Student: The target is the nickel metallochaperone HypA: MHDTFLNERIYEALLELCQKNKILKLNKVNIVVNMDSHISENSLREYFGERNNKIFGNWTEIIVEKQDVGKLNAVIKSIEGESSNE

The starting nanobody, numbered sequentially, is: ELQLVESGGGLVQAGGSLTVSCAASGFISSLGVMGWSRQAPGKERELVAMIYKSGRTNYADTVEGRFTISRDNAKNTLYLQMNSLKPEDTAMYYCVAEKYDSLIYLALNFDYWGQGTQVTVSG

Structure prediction before any mutation:
Amino acid sequence: MHDTFLNERIYEALLELCQKNKILKLNKVNIVVNMDSHISENSLREYFGERNNKIFGNWTEIIVEKQDVGKLNAVIKSIEGESSNE
Amino acid sequence: ELQLVESGGGLVQAGGSLTVSCAASGFISSLGVMGWSRQAPGKERELVAMIYKSGRTNYADTVEGRFTISRDNAKNTLYLQMNSLKPEDTAMYYCVAEKYDSLIYLALNFDYWGQGTQVTVSG
Repeated sequence: MHDTFLNERIYEALLELCQKNKILKLNKVNIVVNMDSHISENSLREYFGERNNKIFGNWTEIIVEKQDVGKLNAVIKSIEGESSNE
Repeated sequence: ELQLVESGGGLVQAGGSLTVSCAASGFISSLGVMGWSRQAPGKERELVAMIYKSGRTNYADTVEGRFTISRDNAKNTLYLQMNSLKPEDTAMYYCVAEKYDSLIYLALNFDYWGQGTQVTVSG
């Protein structure tokens, strides 16, 4: 399924985004997917829940918006989280 | 400009194995996600396997457990090892790559495509 590849693409990108921004706990993520995508808040939460990481999980608010962004495309619109102290 | 050239395709009996290779004209260590896409006659292109910079891999349900993607950065080569081949695996296999590993604009439409190598599974 195309959703499997796109889900993993989102997961990998989100992990790296959090690491680069020194986010230790991800509180919220807003993801845009194409209008014809089967990806939803619930499907992403289920996909992420099958993975074991300490940065995001069942506490993370996931918002999925559907827009005309192109078939098989996704955009990580924003992330919000708790970063390490300086 | 980066060029991808596939090789190793051919005719194989059902249940057999075949490895296809993709040689790159530039350093594959500087690329984003790489993968293999296939297209059977009269069907749409289908992403088969992806490999990330991290080394993580991801497969289509139809090939998981049978196919293995790998890369050798020193040889600038991407591989797809195909085991337990079925007639429905018959397709033109394309090596694909993203130019950059974007963390925001996530596409499964790759920037670079090879010419393809034909894999035909009989029986």

Where do they meet?

Tutor: The binder's CDR3 pairs backbones with target L72, A74 and I76 and lies against the helical face from F5 to K20. CDR2 meets target F5, E8, R9 and E12. Every structure and binding verdict here comes from computation, not experiment.

Student: Binder R56 salt-bridges target E8 and E12; binder L103 touches target A13, E16, L17 and K20. Would R56T with L103M improve predicted binding?

Tutor: No, it's a lateral change, so the start remains the incumbent, our best so far. Threonine touches E8 and hydrogen-bonds E12; methionine loses A13. Less repulsion from target R51 may offset the lost bridges.

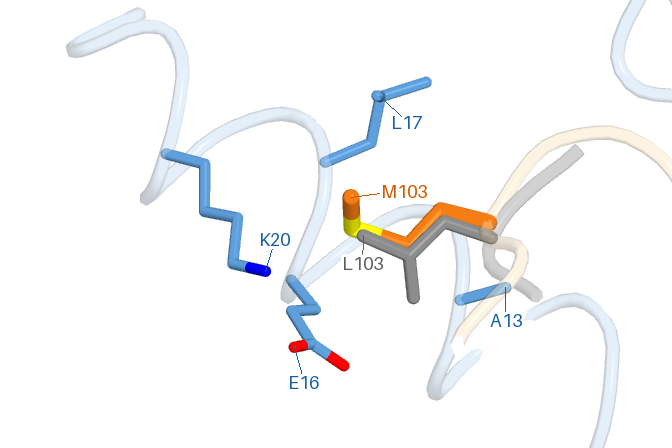
L103M by target A13, E16, L17 and K20, with the old side chain gray, the new orange and the target blue. Dashes in these pictures mark polar contacts in a single prediction; a bond that most other predictions lack is treated as absent in the text.

Student: Binder Y52 contacts target E8, R9 and E12; binder A107 grazes target R9, L72 and N73. With Y52L and A107V, would the modelled binder hold more firmly?

Tutor: No, less firmly. No reliable pose emerges to show why.

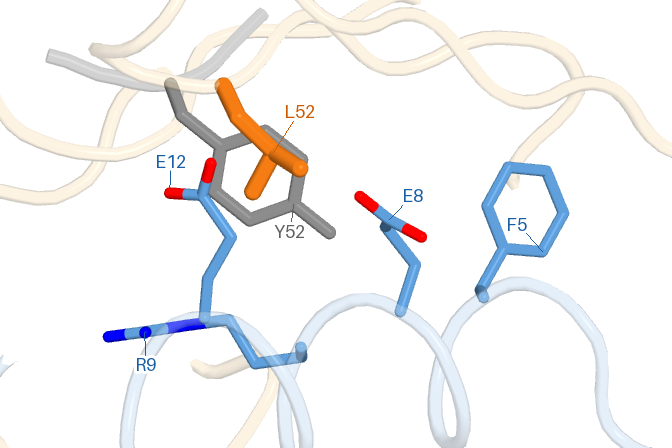
Y52L by target F5, E8, R9 and E12.

Student: Binder M50 and N58 both touch target F5, and N58 also reaches target E8. Suppose we try M50D and N58F. A predicted upgrade?

Tutor: No, a large downgrade. The pose is uncertain, but burying aspartate's charge against F5 could be costly.

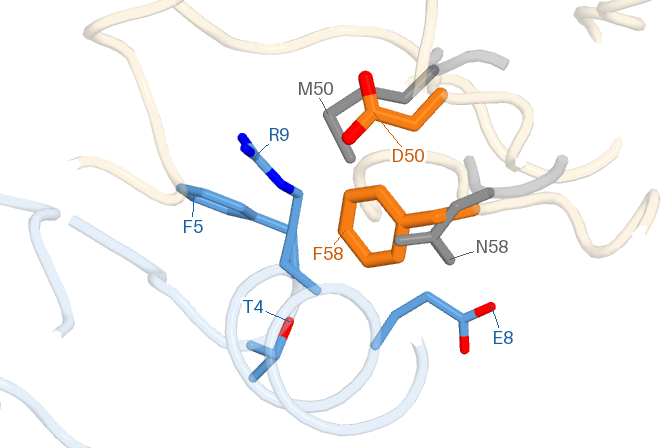
N58F and M50D by target T4, F5, E8 and R9.

Student: Binder Y52 lies against the helix, and I104 bonds backbone to backbone with target I76. Would Y52L with I104Y improve the prediction?

Tutor: No, it's a sideways move. Leucine keeps only target E12, while tyrosine retains the backbone bond and adds packing against target L17 and I76. Gains and losses may cancel.

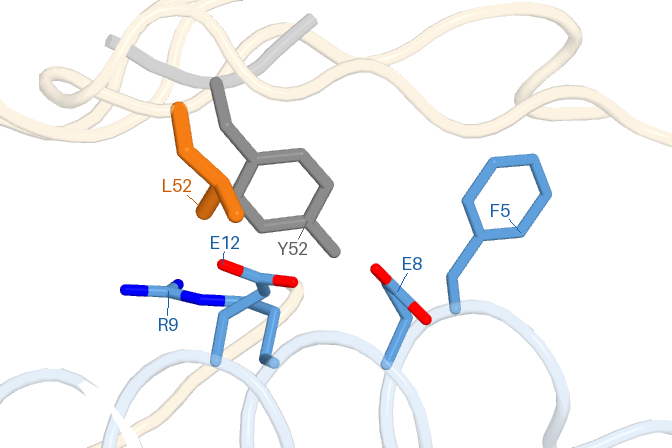
Y52L by target F5, E8, R9 and E12.

Student: Binder L103 rests against target L17 and K20, while A107 only skims the surface. Would L103K and A107M give a firmer predicted hold?

Tutor: No, a looser one, without a dependable pose. Lysine might be repelled by K20, but either swap could be responsible.

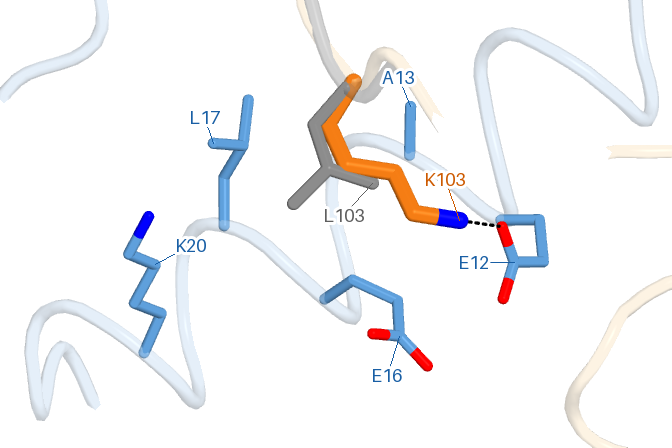
L103K by target E12, A13, E16, L17 and K20.

Student: Binder I104 pairs with target I76, and binder L106 nestles among target R9, I10, A13, A74 and I76. Suppose we make I104A and L106I. A computed upgrade?

Tutor: No, a downgrade. The geometry is unresolved, so contacts cannot explain it.

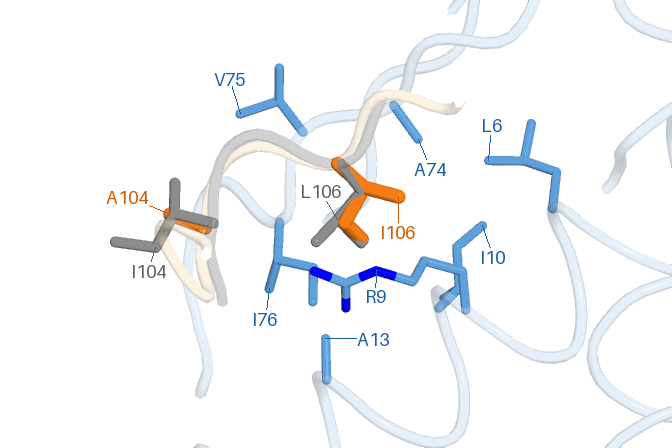
L106I and I104A by target residues including I10, A13, A74 and I76.

Student: Binder Y52 covers target E8, R9 and E12; binder N58 touches target F5 and E8. Would Y52N with N58T improve predicted binding?

Tutor: Yes, an improvement, and this variant becomes the incumbent. Asparagine hydrogen-bonds E12, threonine meets target T4 and F5, and binder L108 gains contact with R9. Small polar groups may suit this acidic patch, with threonine's methyl serving F5, though neither swap is isolated.

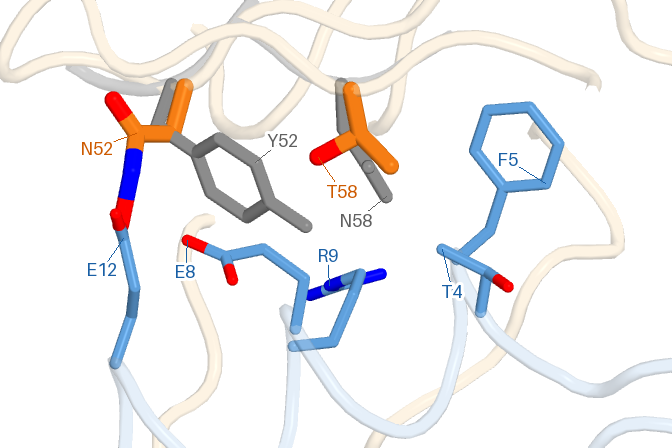
N58T and Y52N by target T4, F5, E8, R9 and E12.

Student: Binder L103 spans target A13 to K20, next to I104's backbone pairing. With L103I and I104A, is a firmer hold expected?

Tutor: No, a far weaker one. Isoleucine misses A13, alanine hardly reaches the target strand, and binder N109 loses a hydrogen bond to target N73. Together the swaps probably loosen the loop's seating.

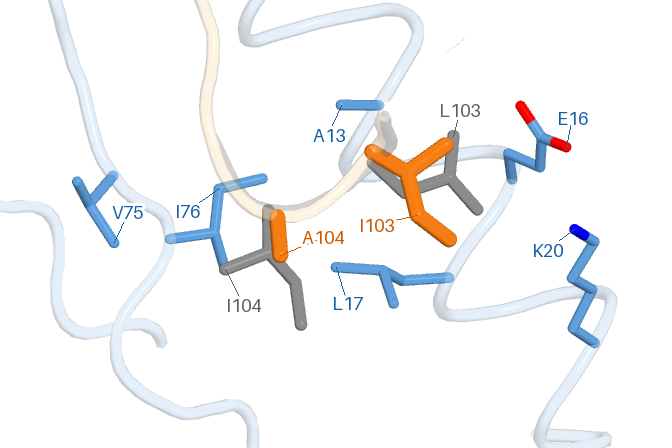
L103I and I104A by target A13, E16, L17, K20, V75 and I76.

Student: Binder A107's backbone now bonds to target R9; binder L108 touches target F5, L6, R9 and L72. Suppose we introduce A107S and L108I. A predicted upgrade?

Tutor: Yes, a large one, giving a new incumbent. Serine keeps the R9 bond and adds one to target N73. Isoleucine keeps F5, L6 and L72 but leaves R9, which binder L106 picks up. The added hydroxyl and snugger packing may both contribute.

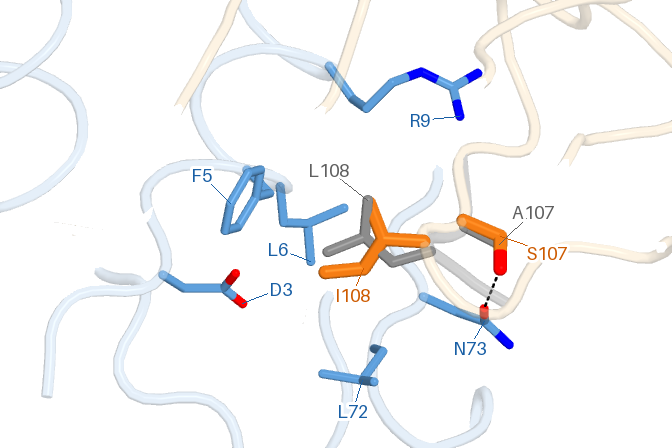
L108I and A107S by target D3, F5, L6, R9, L72 and N73.

Student: Binder I104 pairs with target I76, and binder L106 sits between helix and strand. Would I104W with L106E improve the prediction?

Tutor: No, a severe setback. The pose shifts: glutamate salt-bridges target K20 and takes over the I76 pairing, tryptophan makes only glancing contact, and binder L103 loses most of its packing. The greasy pocket probably rejects a charge, and new salt bridges don't compensate.

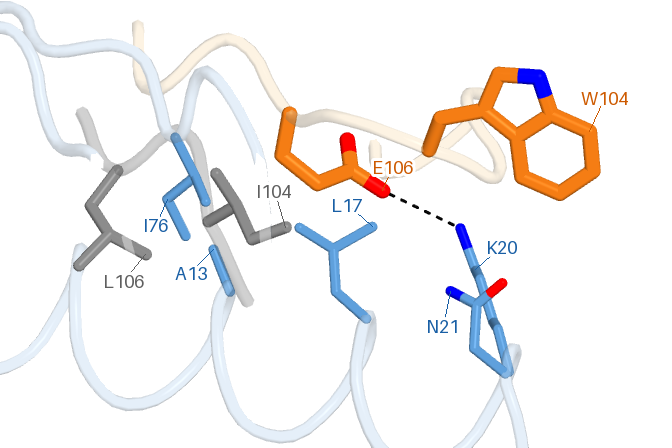
L106E and I104W by target A13, L17, K20, N21 and I76, with the old binder overlaid on the new pose.

Student: The incumbent retains I104 on the strand and L106 in that pocket. Would I104A and L106I tighten the modelled grip in this background?

Tutor: No, they loosen it. Both positions keep their contacts, and binder Y105 gains target N73, but binder L103 loses target A13. Isoleucine's earlier branching may fit less well, though the contacts explain little.

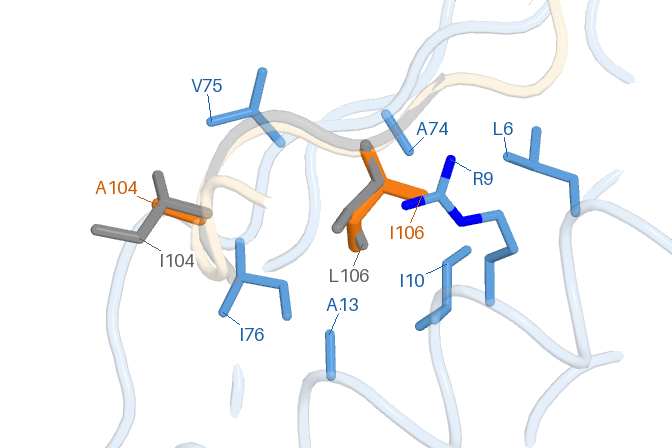
L106I and I104A by target residues including R9, I10, A13 and I76.

Student: Binder L103 leans on the helix, and I108 on target F5, L6 and L72. Suppose we use L103W and I108S. An expected upgrade?

Tutor: No, a steep downgrade, with no trustworthy pose. Serine may leave a hydrophobic patch uncovered, or tryptophan may crowd the helix.

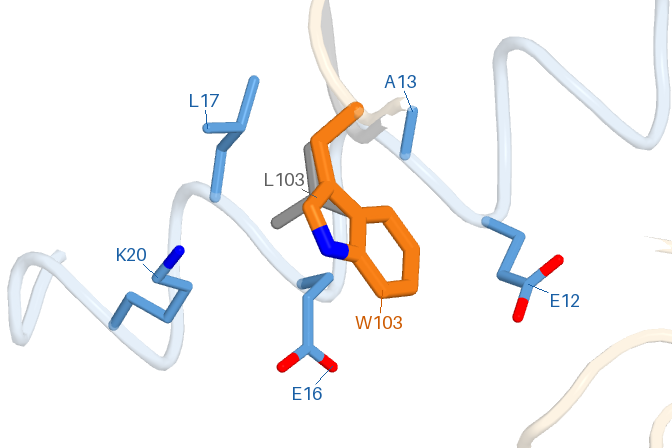
L103W by target E12, A13, E16, L17 and K20.

Student: Binder D101 brushes target R9; binder S107 bonds to target R9 and N73. Would D101P with S107N improve computed binding?

Tutor: No, it's a lateral change. Proline stays peripheral, and asparagine keeps the R9 bond but merely touches N73. New CDR2 hydrogen bonds to target E8 and E12 may balance contacts lost by binder L106 and N109.

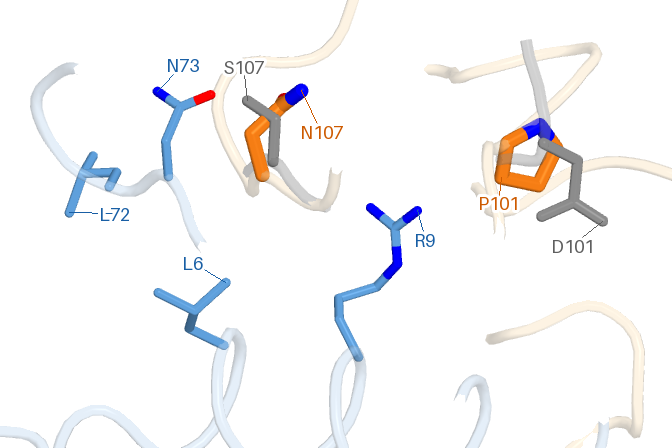
S107N and D101P by target L6, R9, L72 and N73.

Student: Binder S107 and N109 both bond to target N73, and N109 also engages target K71 and L72. With S107E and N109Y, would the modelled binder hold more firmly?

Tutor: No, far less firmly. Glutamate keeps the backbone bond to target R9 but only rests against N73, and tyrosine finds no stable partner. Dismantling this polar network is the likely cost.

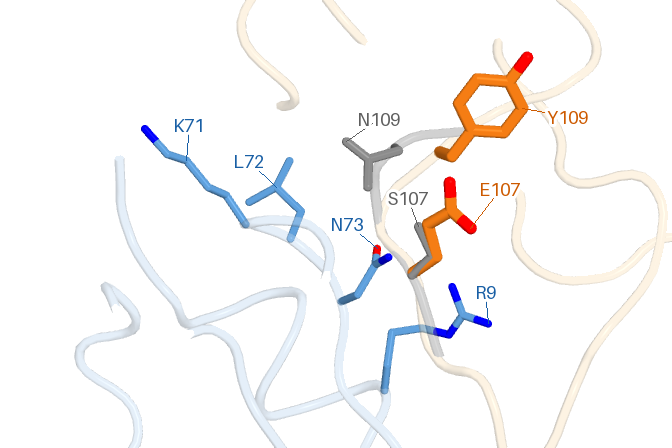
S107E and N109Y by target R9, K71, L72 and N73.

Student: Binder N52 bonds to target E12, and binder I104 to target I76. Suppose we take N52L and I104Y. A predicted upgrade?

Tutor: No, more of a wash. Leucine lies against target E8 and E12; tyrosine keeps the backbone bond and reaches target L17. Extra packing perhaps repays the lost hydrogen bond.

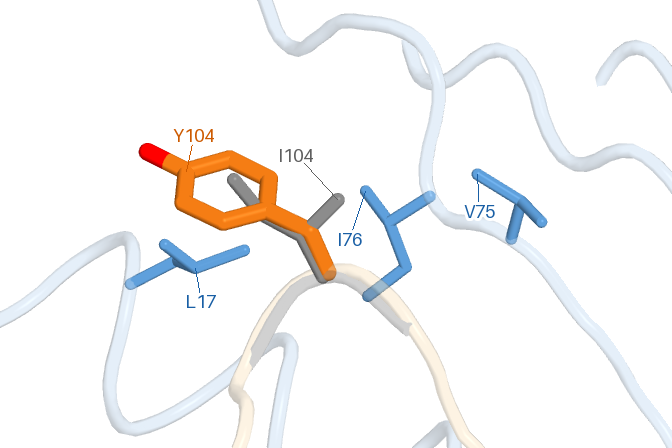
I104Y by target L17, V75 and I76.

Student: Binder V33 touches target R9; binder R56 bridges target E8 and E12. Would V33A with R56N improve the prediction?

Tutor: No, it comes out level. Alanine still reaches R9, and asparagine hydrogen-bonds E12. Again, removing a positive charge near target R51 may offset the lost bridges.

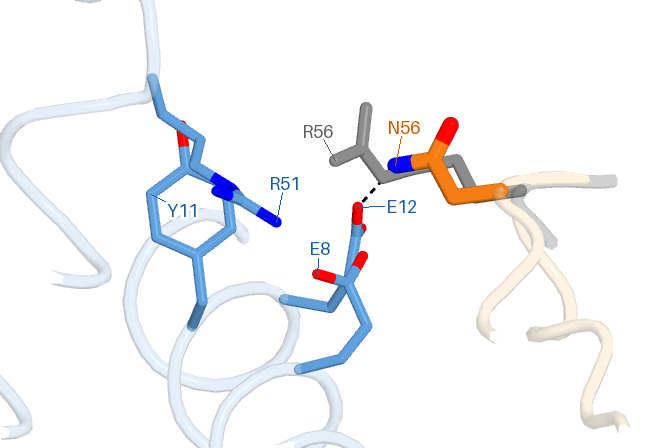
R56N by target E8, Y11, E12 and R51.

Student: Which design is best overall?

Tutor: The incumbent carrying Y52N, N58T, A107S and L108I, predicted to bind far better than the start: ELQLVESGGGLVQAGGSLTVSCAASGFISSLGVMGWSRQAPGKERELVAMINKSGRTTYADTVEGRFTISRDNAKNTLYLQMNSLKPEDTAMYYCVAEKYDSLIYLSINFDYWGQGTQVTVSG

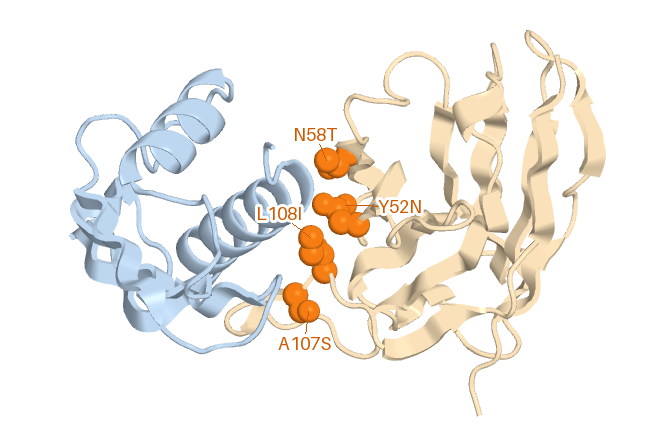
The final complex, with the target pale blue, the binder pale orange and the changed side chains as orange spheres.

Student: What does this target want from a binder?

Tutor: The predictions favor a CDR3 that pairs backbones with target L72, A74 and I76 and presents aliphatic side chains: leucine at binder 103 and 106, isoleucine at 108. Beside these, they favor small hydrogen-bonding groups, binder S107 and N109, facing target N73. In CDR2, they favor binder M50 and T58 against target F5, and binder N52 toward target E12.

Binder 33, 56 and 101 look tolerant, and 104 accepts tyrosine. Avoid charge at binder 50 or 106, alanine at 104, serine at 108 and a bulky ring at 109. Because swaps come in pairs, each single-position preference remains an inference.